The binder, a nanobody, covers a patch of a phage portal protein made up of a helix face and the loops beside it. The patch mixes small and hydrophobic side chains with charged ones, including several arginines.

Target sequence: MGYLYDEGVFSAPETALTAAEIEARKVALVQSFMDAAARSLRYDSIANAITYADEPAVPKFQSEGQAFRAWRSLVWARCYEILADVEAGERDVPSDGELIDQLPRLQLPGSGAGN

Starting nanobody: QVQLVESGGGLVQAGGSLRLSCAVSGRTFLNLIVGWFRQAPGKEREFVAGIHVFADLKYVADSAKGRFTISRDNAKNSVYLQMDSLKPEDTALYYCAATENEYFDLVKDEGFYDYWGQGTQVTVSS

The two are predicted to dock like this:
């Protein structure tokens, strides 16, 4: 398999990803999905948001941390179900968008009550 | 650069349903927060619902809560507003709006949004 040359710039041809590489990319996507939710509410990451779950000093932070903690578990549980179905040949590997569409929705305390 | 095209408006009887679509052009769809706003004749434009596309965080205004649902379809680069149990008071020009800003706590603020569609008319008859 040859490489394409252009003025000292070396580019590799695209190659098909292995199953392990596809899984690693999907895992990274799911982690990014959860971190994006946390960052959108001004936390550094979902891991950071969760550190407030057992800290009562600011009740809003605690309740959000608890919601993020529970949600993270539900998201990974759903991902493992999807992976098992793919490995069993019962479904195709989802696209990135299809995967995100199948994940549980974060339910934040108070946001629905006030609006 | 982001472009938004609303569709799905029309005339419907009270108690009926409509589904509005906001087709988003560009490769930045997953980076967007998308909001629906409406403006009835003689009134100021008001927030209806919003979504953080990637994170699937949703927020629905009190006037629409329980009746309207916001969703997205990442394959079609589209955001939807499902409107059920429609009332004459829902009659308005409906706009979708978008921003590349990531902070969802600003979702209700009209000034938060950088891109706006042309609007689609919804008319609910009694």
């Amino acid at each position: 398999m040859g490489y394409l040359y252009d003025e000292g710039v070396f580019s590799a041809p695209e190659t098909a990803l292995t199953a392990a590489e596809i899984e690693a990319r999907k895992v990274a996507l799911v982690q990014s999905f959860m971190d994006a939710a946390a960052r959108s509410l001004r936390y550094d990451s979902i891991a950071n948001a969760i550190t407030y779950a057992d800290e009562p000093a600011v009740p809003k932070f605690q309740s959000e941390g608890q919601a993020f903690r529970a949600w993270r578990s539900l998201v990974w549980a759903r991902c493992y179900e999807i992976l098992a179905d793919v490995e069993a040949g019962e479904r195709d590997v989802p696209s990135d968008g299809e995967l995100i569409d199948q994940l549980p929705r974060l339910q934040l305390p108070g946001s629905g009550a006030g609006n | 650069q982001v472009q938004l095209v609303e569709s799905g408006g029309g005339l419907v009887q009270a108690g009926g349903s409509l589904r509005l679509s906001c087709a988003v052009s560009g490769r930045t769809f997953l980076n967007l927060i998308v909001g629906w706003f409406r403006q009835a004749p003689g009134k100021e434009r008001e927030f209806v619902a919003g979504i953080h596309v990637f994170a699937d965080l949703k927020y629905v205004a009190d006037s629409a809560k329980g009746r309207f649902t916001i969703s997205r379809d990442n394959a079609k680069n589209s955001v939807y507003l499902q409107m059920d149990s429609l009332k004459p008071e829902d009659t308005a020009l409906y706009y979708c709006a978008a921003t590349e800003n990531e902070y969802f706590d600003l979702v209700k603020d009209e000034g938060f949004y950088d891109y706006w569609g042309q609007g689609t008319q919804v008319t609910v008859s009694s």

All structures and outcomes here are computed, so a change in binding is a prediction and never a measurement. Residues are numbered sequentially along each chain, without an antibody numbering scheme, and every edit is in the binder.

At the start, the binder's CDR2 loop rests on the helix around the target's Phe33 and Ala37 and reaches the target's Arg105 and Leu106. CDR3 lies along the target's Arg39, Ser40 and Arg42, while framework residues meet the target's Asp101.

## Variant 1: positions 52, 59, 104 and 105

The edits are histidine 52 to leucine and tyrosine 59 to arginine in CDR2, with phenylalanine 104 to isoleucine and aspartate 105 to asparagine in CDR3. Predicted binding is weaker, and the variant has no reliable placement on the target.

In the starting design, His52 and Tyr59 only graze the target. Phe104 makes a backbone hydrogen bond with the target's Ser40, and Asp105 forms a salt bridge with the target's Arg42. Neutral asparagine cannot keep that charge pair, which is a plausible cost, though the edits cannot be judged separately.

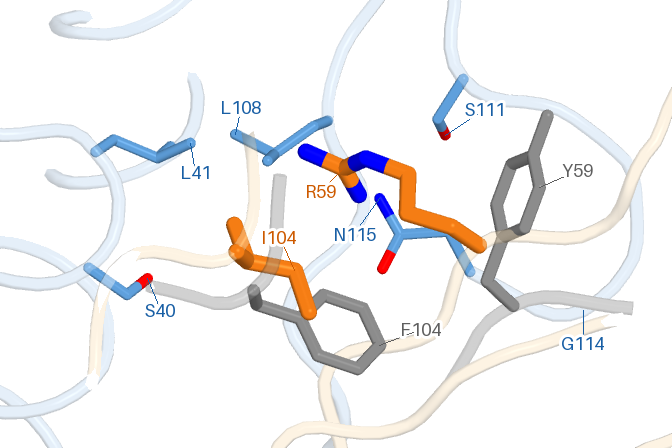
Tyrosine 59 to arginine and phenylalanine 104 to isoleucine near the target's Ser40, Leu41 and Gly114, with old side chains gray, new ones orange and target residues blue. In every panel, a dashed line is a polar contact in that particular model; the text goes by what most predictions agree on, which may be fewer bonds.

## Variant 2: positions 56 and 105

Changing aspartate 56 to tryptophan and aspartate 105 to glutamate is predicted to destabilize the complex greatly. The new contacts are uncertain, as no trustworthy binding arrangement emerges.

The binder's Asp56 sits in CDR2, just brushing the target's Arg105, and tryptophan may be too bulky there. Glutamate keeps the charge facing the target's Arg42 but carries it farther from the backbone. Either edit could be responsible.

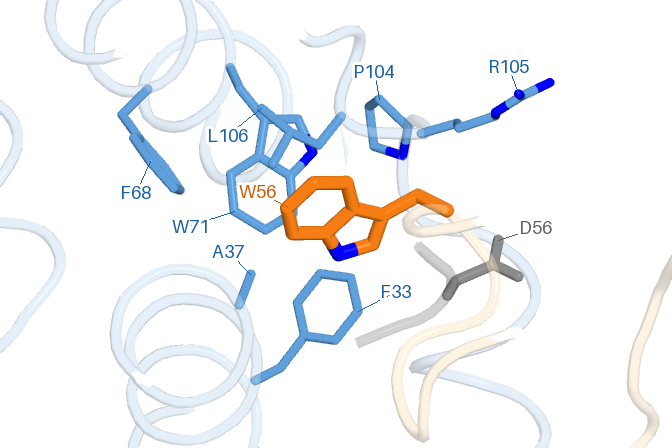
Aspartate 56 to tryptophan, laid onto the earlier design's pose, among the target's Phe33, Phe68, Trp71 and Arg105.

## Variant 3: positions 105 and 106

With aspartate 105 to tyrosine and leucine 106 to valine, both in CDR3, predicted binding is much weaker. How this variant would sit on the target is unclear.

The binder's Leu106 has only a glancing contact with the target's Arg42, whereas Asp105 pairs with its charge. Replacing that small acid with an uncharged ring seems the likelier problem, although valine may also alter the loop's shape.

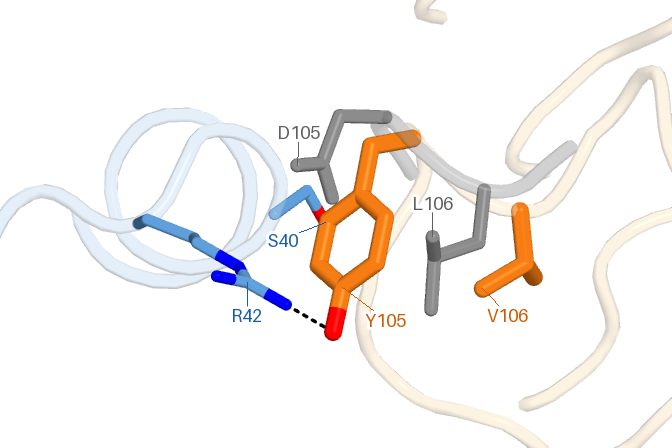
Aspartate 105 to tyrosine and leucine 106 to valine beside the target's Ser40 and Arg42.

## Variant 4: positions 52, 57, 59 and 105

This variant combines histidine 52 to tyrosine, leucine 57 to isoleucine, tyrosine 59 to serine and aspartate 105 to tryptophan. It is predicted to destabilize the complex severely, leaving no dependable model of the interface.

The binder's Leu57 lies against the target's Ala37 and Leu106, and isoleucine, which branches closer to the backbone, may fit differently. Tryptophan also removes the acid facing the target's Arg42. Neither effect can be separated from the changes at the lightly engaged positions 52 and 59.

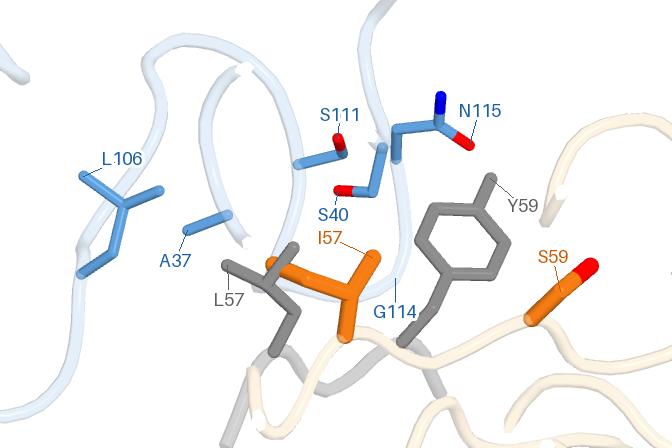
Leucine 57 to isoleucine and tyrosine 59 to serine near the target's Ala37, Leu106, Ser111 and Gly114.

## Variant 5: positions 59 and 102

Tyrosine 59 to histidine, together with glutamate 102 to glutamine, gives weaker predicted binding and an uncertain placement.

The binder's Glu102, in CDR3, forms a salt bridge with the target's Arg39. Glutamine has a similar shape but no charge, so it would give up that pairing. The smaller ring at position 59, where tyrosine skims the target's Ser111 and Gly114, may also contribute.

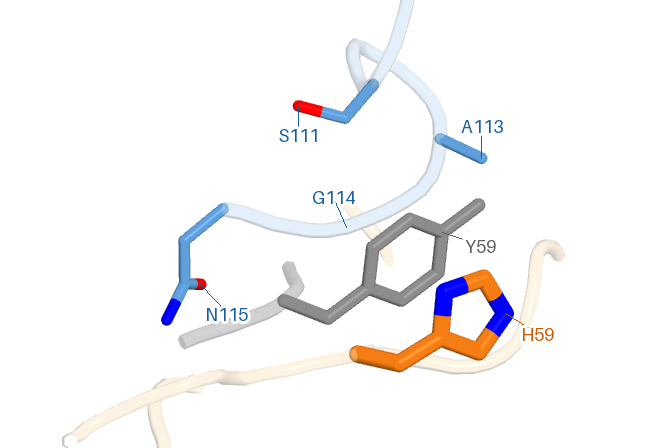
Tyrosine 59 to histidine beside the target's Ser111, Ala113, Gly114 and Asn115.

## Variant 6: positions 59 and 106

The edits are tyrosine 59 to tryptophan and leucine 106 to isoleucine. Predicted binding is far weaker, with no convincing bound structure.

Both original side chains lie at the fringe of the interface, and both replacements keep their chemical character. The contacts do not explain so large a loss.

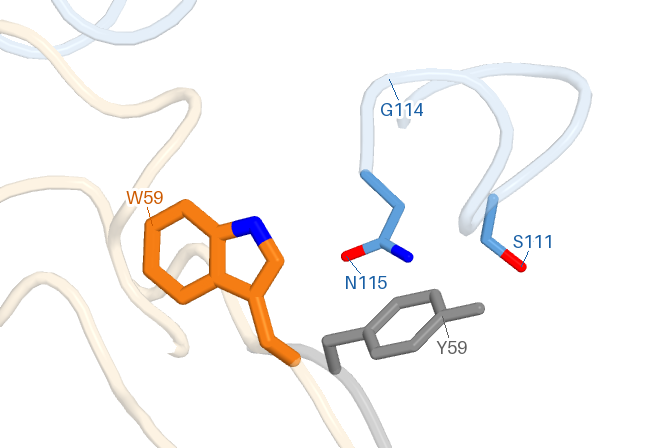
Tyrosine 59 to tryptophan near the target's Ser111, Gly114 and Asn115.

## Variant 7: position 108

Lysine 108 to alanine, in CDR3, leaves predicted binding essentially unchanged.

Neither side chain makes a lasting contact with the target in this arrangement. Nearby, the binder's Phe104 and Asp105 settle against the target's Ser40 and Arg42, without evident benefit. The starting nanobody remains the best design so far.

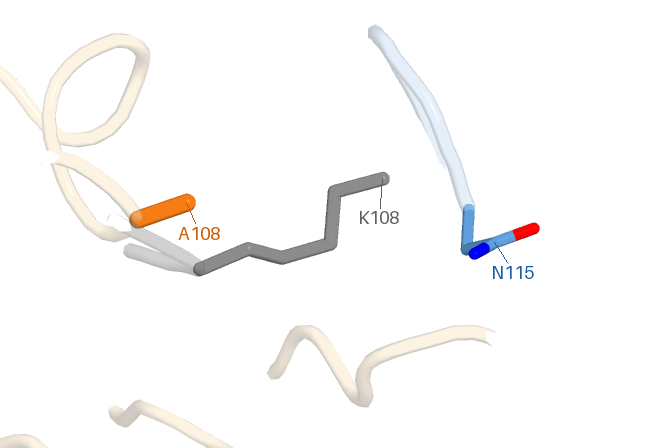
Lysine 108 to alanine near the target's Asn115.

## Variant 8: position 56

Aspartate 56 to glycine is predicted to stabilize the complex.

The aspartate's faint contact with the target's Arg105 disappears, and glycine makes no persistent contact of its own. Its neighbor Ala55, however, now rests on the target's Ala36 as well as Ala37. Glycine allows backbone angles that other residues disfavor, so it may let CDR2 sit more closely on the helix. This edit is carried forward.

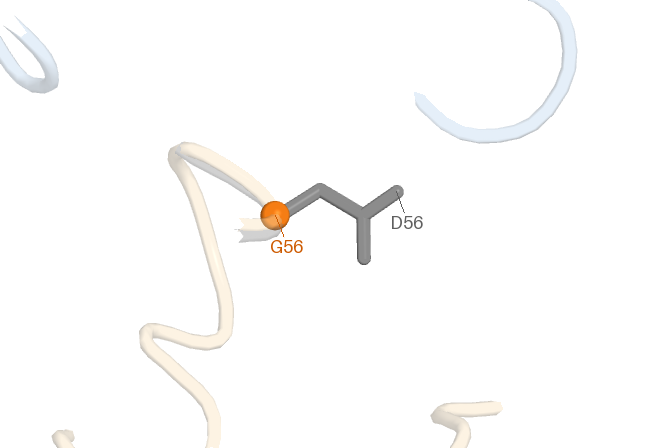
Aspartate 56 to glycine, with no target residue close enough to be drawn.

## Variant 9: positions 104 and 105

Phenylalanine 104 to arginine and aspartate 105 to tyrosine make predicted binding much weaker than in the best design so far. The variant's position on the target is unresolved.

The pair removes an acid and adds a positive charge close to the target's Arg42, so repulsion may replace attraction. Arginine could in principle keep the backbone hydrogen bond to the target's Ser40, but only if the loop stays in place.

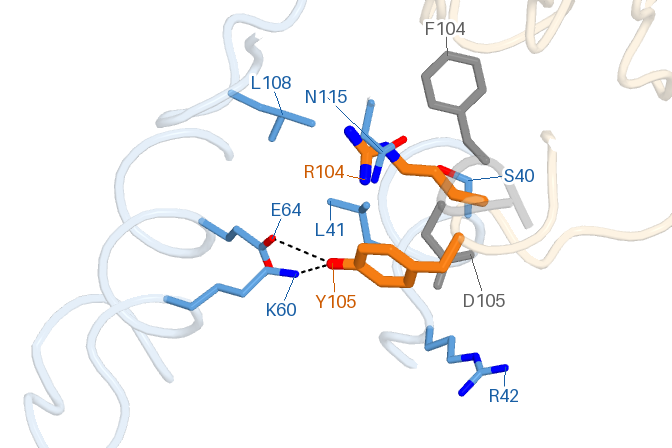
Phenylalanine 104 to arginine and aspartate 105 to tyrosine near the target's Ser40, Leu41, Arg42 and Glu64.

## Variant 10: position 55

On its own, alanine 55 to phenylalanine is predicted to destabilize the complex strongly, and no credible bound arrangement is found.

The binder's alanine fits against the target's Ala36 and Ala37, where the loop comes close to the helix. A ring may not fit there while the rest of this design holds its position.

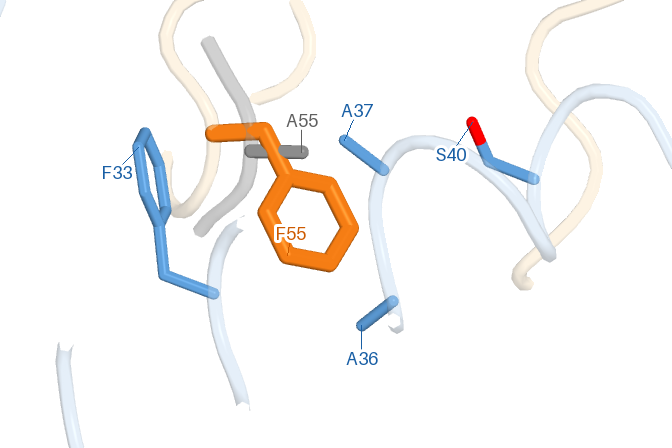
Alanine 55 to phenylalanine against the target's Phe33, Ala36, Ala37 and Ser40.

## Variant 11: position 105

After aspartate 105 to leucine, predicted binding is far weaker and the interface cannot be modelled reliably.

The aspartate both lies against the target's Arg42 and pairs with its charge. Leucine branches similarly but is nonpolar. This edit isolates the position and suggests that the acid matters, consistent with the losses whenever Asp105 is replaced in earlier variants.

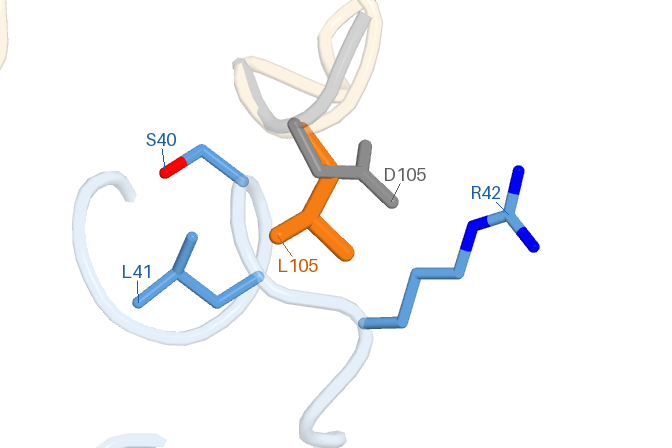
Aspartate 105 to leucine beside the target's Ser40, Leu41 and Arg42.

## Variant 12: positions 58 and 101

Lysine 58 to glutamate in CDR2 and asparagine 101 to aspartate in CDR3 give stronger predicted binding.

The lysine lies against the target's Arg105, putting like charges together. Glutamate keeps the contact and turns it into a salt bridge. Binder position 101 stays clear of the target, so the charge reversal is the likelier explanation, though it is not isolated. The gain comes despite the binder's Arg72 now approaching the same arginine. Both edits are kept.

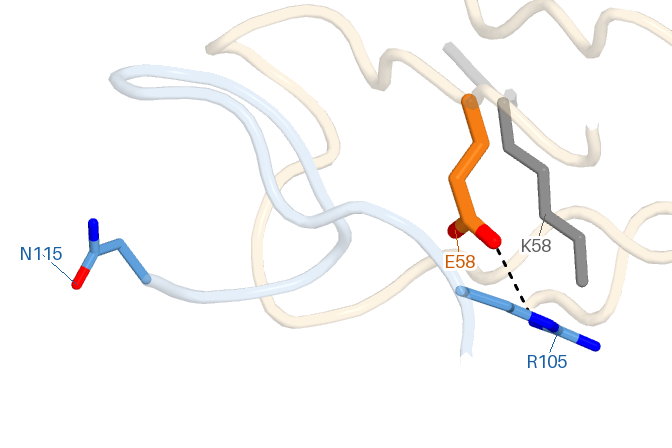
Lysine 58 to glutamate near the target's Arg105 and Asn115.

## Variant 13: positions 31, 55, 100 and 106

Here the edits are asparagine 31 to aspartate in CDR1, alanine 55 to phenylalanine in CDR2, and glutamate 100 to aspartate and leucine 106 to glycine in CDR3. Together they are predicted to stabilize the complex.

The binder shifts, and Phe55 spreads across the target's Phe33, Ala36, Ala37 and Ser40. Its neighbor Phe54 lets go of the target's Leu29, Ser32 and Ala36. New backbone hydrogen bonds join the binder's Gly56 to the target's Leu106, and the binder's Glu58 to the target's Leu106 and Leu108. Binder positions 31 and 100 make no sustained contact before or after, and position 106 loses its slight touch on the target's Arg42.

The same phenylalanine is costly in variant 10, so its fit seems to depend on the accompanying edits or those from variant 12. No single edit can take the credit, and all four are carried forward.

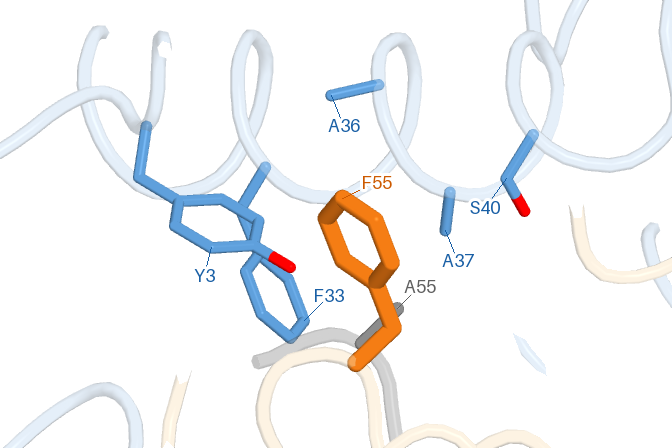
Alanine 55 to phenylalanine among the target's Tyr3, Phe33, Ala36, Ala37 and Ser40.

## Variant 14: position 58

Glutamate 58 to threonine weakens predicted binding.

The backbone hydrogen bonds to the target's Leu106 and Leu108 survive, but the short, neutral side chain loses both the salt bridge and the packing with the target's Arg105. This supports a role for the glutamate side chain itself.

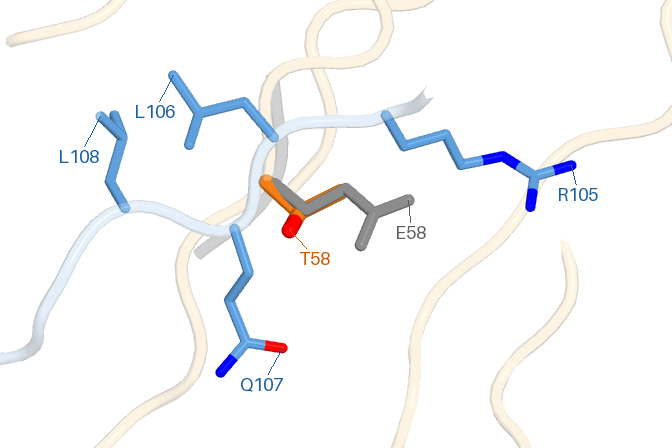
Glutamate 58 to threonine along the target's Arg105, Leu106, Gln107 and Leu108.

## Variant 15: positions 55 and 108

Phenylalanine 55 to valine, with lysine 108 to alanine, is predicted to destabilize the complex greatly.

Valine keeps the target's Ala36 and Ala37 but no longer reaches Phe33 or Ser40. The binder shifts again. Its Phe54 regains the target's Leu29 and Ala36, its Leu57 trades the target's Ala37 for Leu41, and its Gly56 and Glu58 lose their backbone bonds to the target's Leu106. The ring may therefore help hold CDR2 in register. However, the binder's Lys108, dispensable in variant 7, now donates a hydrogen bond to the backbone of the target's Gly114, and alanine removes that too.

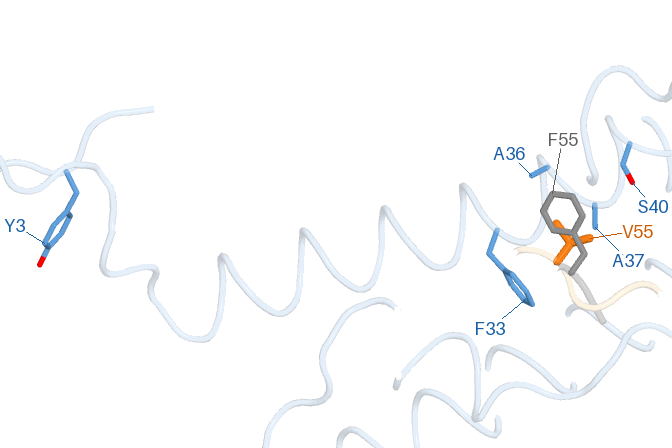
Phenylalanine 55 to valine near the target's Tyr3, Phe33, Ala36, Ala37 and Ser40.

## What the target wants

The best design overall is variant 13, which includes the edits from variants 8 and 12. Its predicted binding is much stronger than the starting nanobody's, and its interface is modelled with confidence.

Final nanobody: QVQLVESGGGLVQAGGSLRLSCAVSGRTFLDLIVGWFRQAPGKEREFVAGIHVFFGLEYVADSAKGRFTISRDNAKNSVYLQMDSLKPEDTALYYCAATDDEYFDGVKDEGFYDYWGQGTQVTVSS

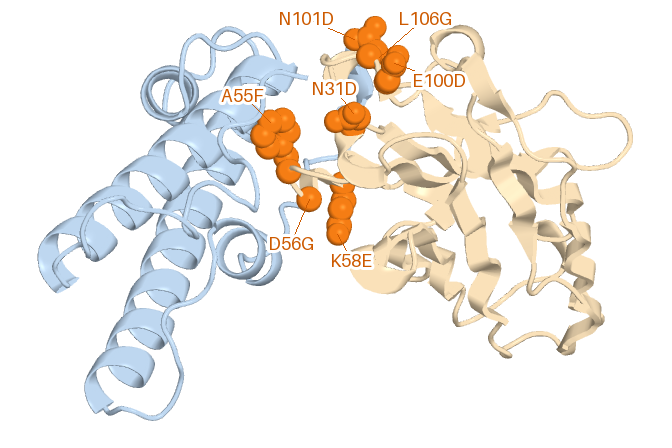
The whole final complex, with the target pale blue, the binder pale orange and side chains that differ from the start as orange spheres.

The predictions favor acids facing the target's arginines: binder Asp105 at Arg42 and binder Glu58 at Arg105. On the helix around the target's Phe33 and Ala37, they favor the binder's hydrophobic Phe54, Phe55 and Leu57, although the ring at 55 is favorable only in the shifted arrangement. Glycine suits binder position 56, and the backbone there and at 58 bonds to the loop carrying the target's Leu106 and Leu108.

Around this core, the binder's Tyr59 rests on the target's Leu108 and Pro109, and its Tyr103 and Phe104 cover the target's Ser40 to Arg42. The binder's Arg72 and Asn74 engage the target's Asp101, and its Lys108 reaches the target's Gly114. The individual worth of these contacts is not established.

The predictions argue against removing the acid at binder position 105, or placing a positive or short neutral side chain at 58. With less certainty, they also disfavor bulk at 56, replacing Tyr59, and shrinking Phe55 once the loop has settled around it.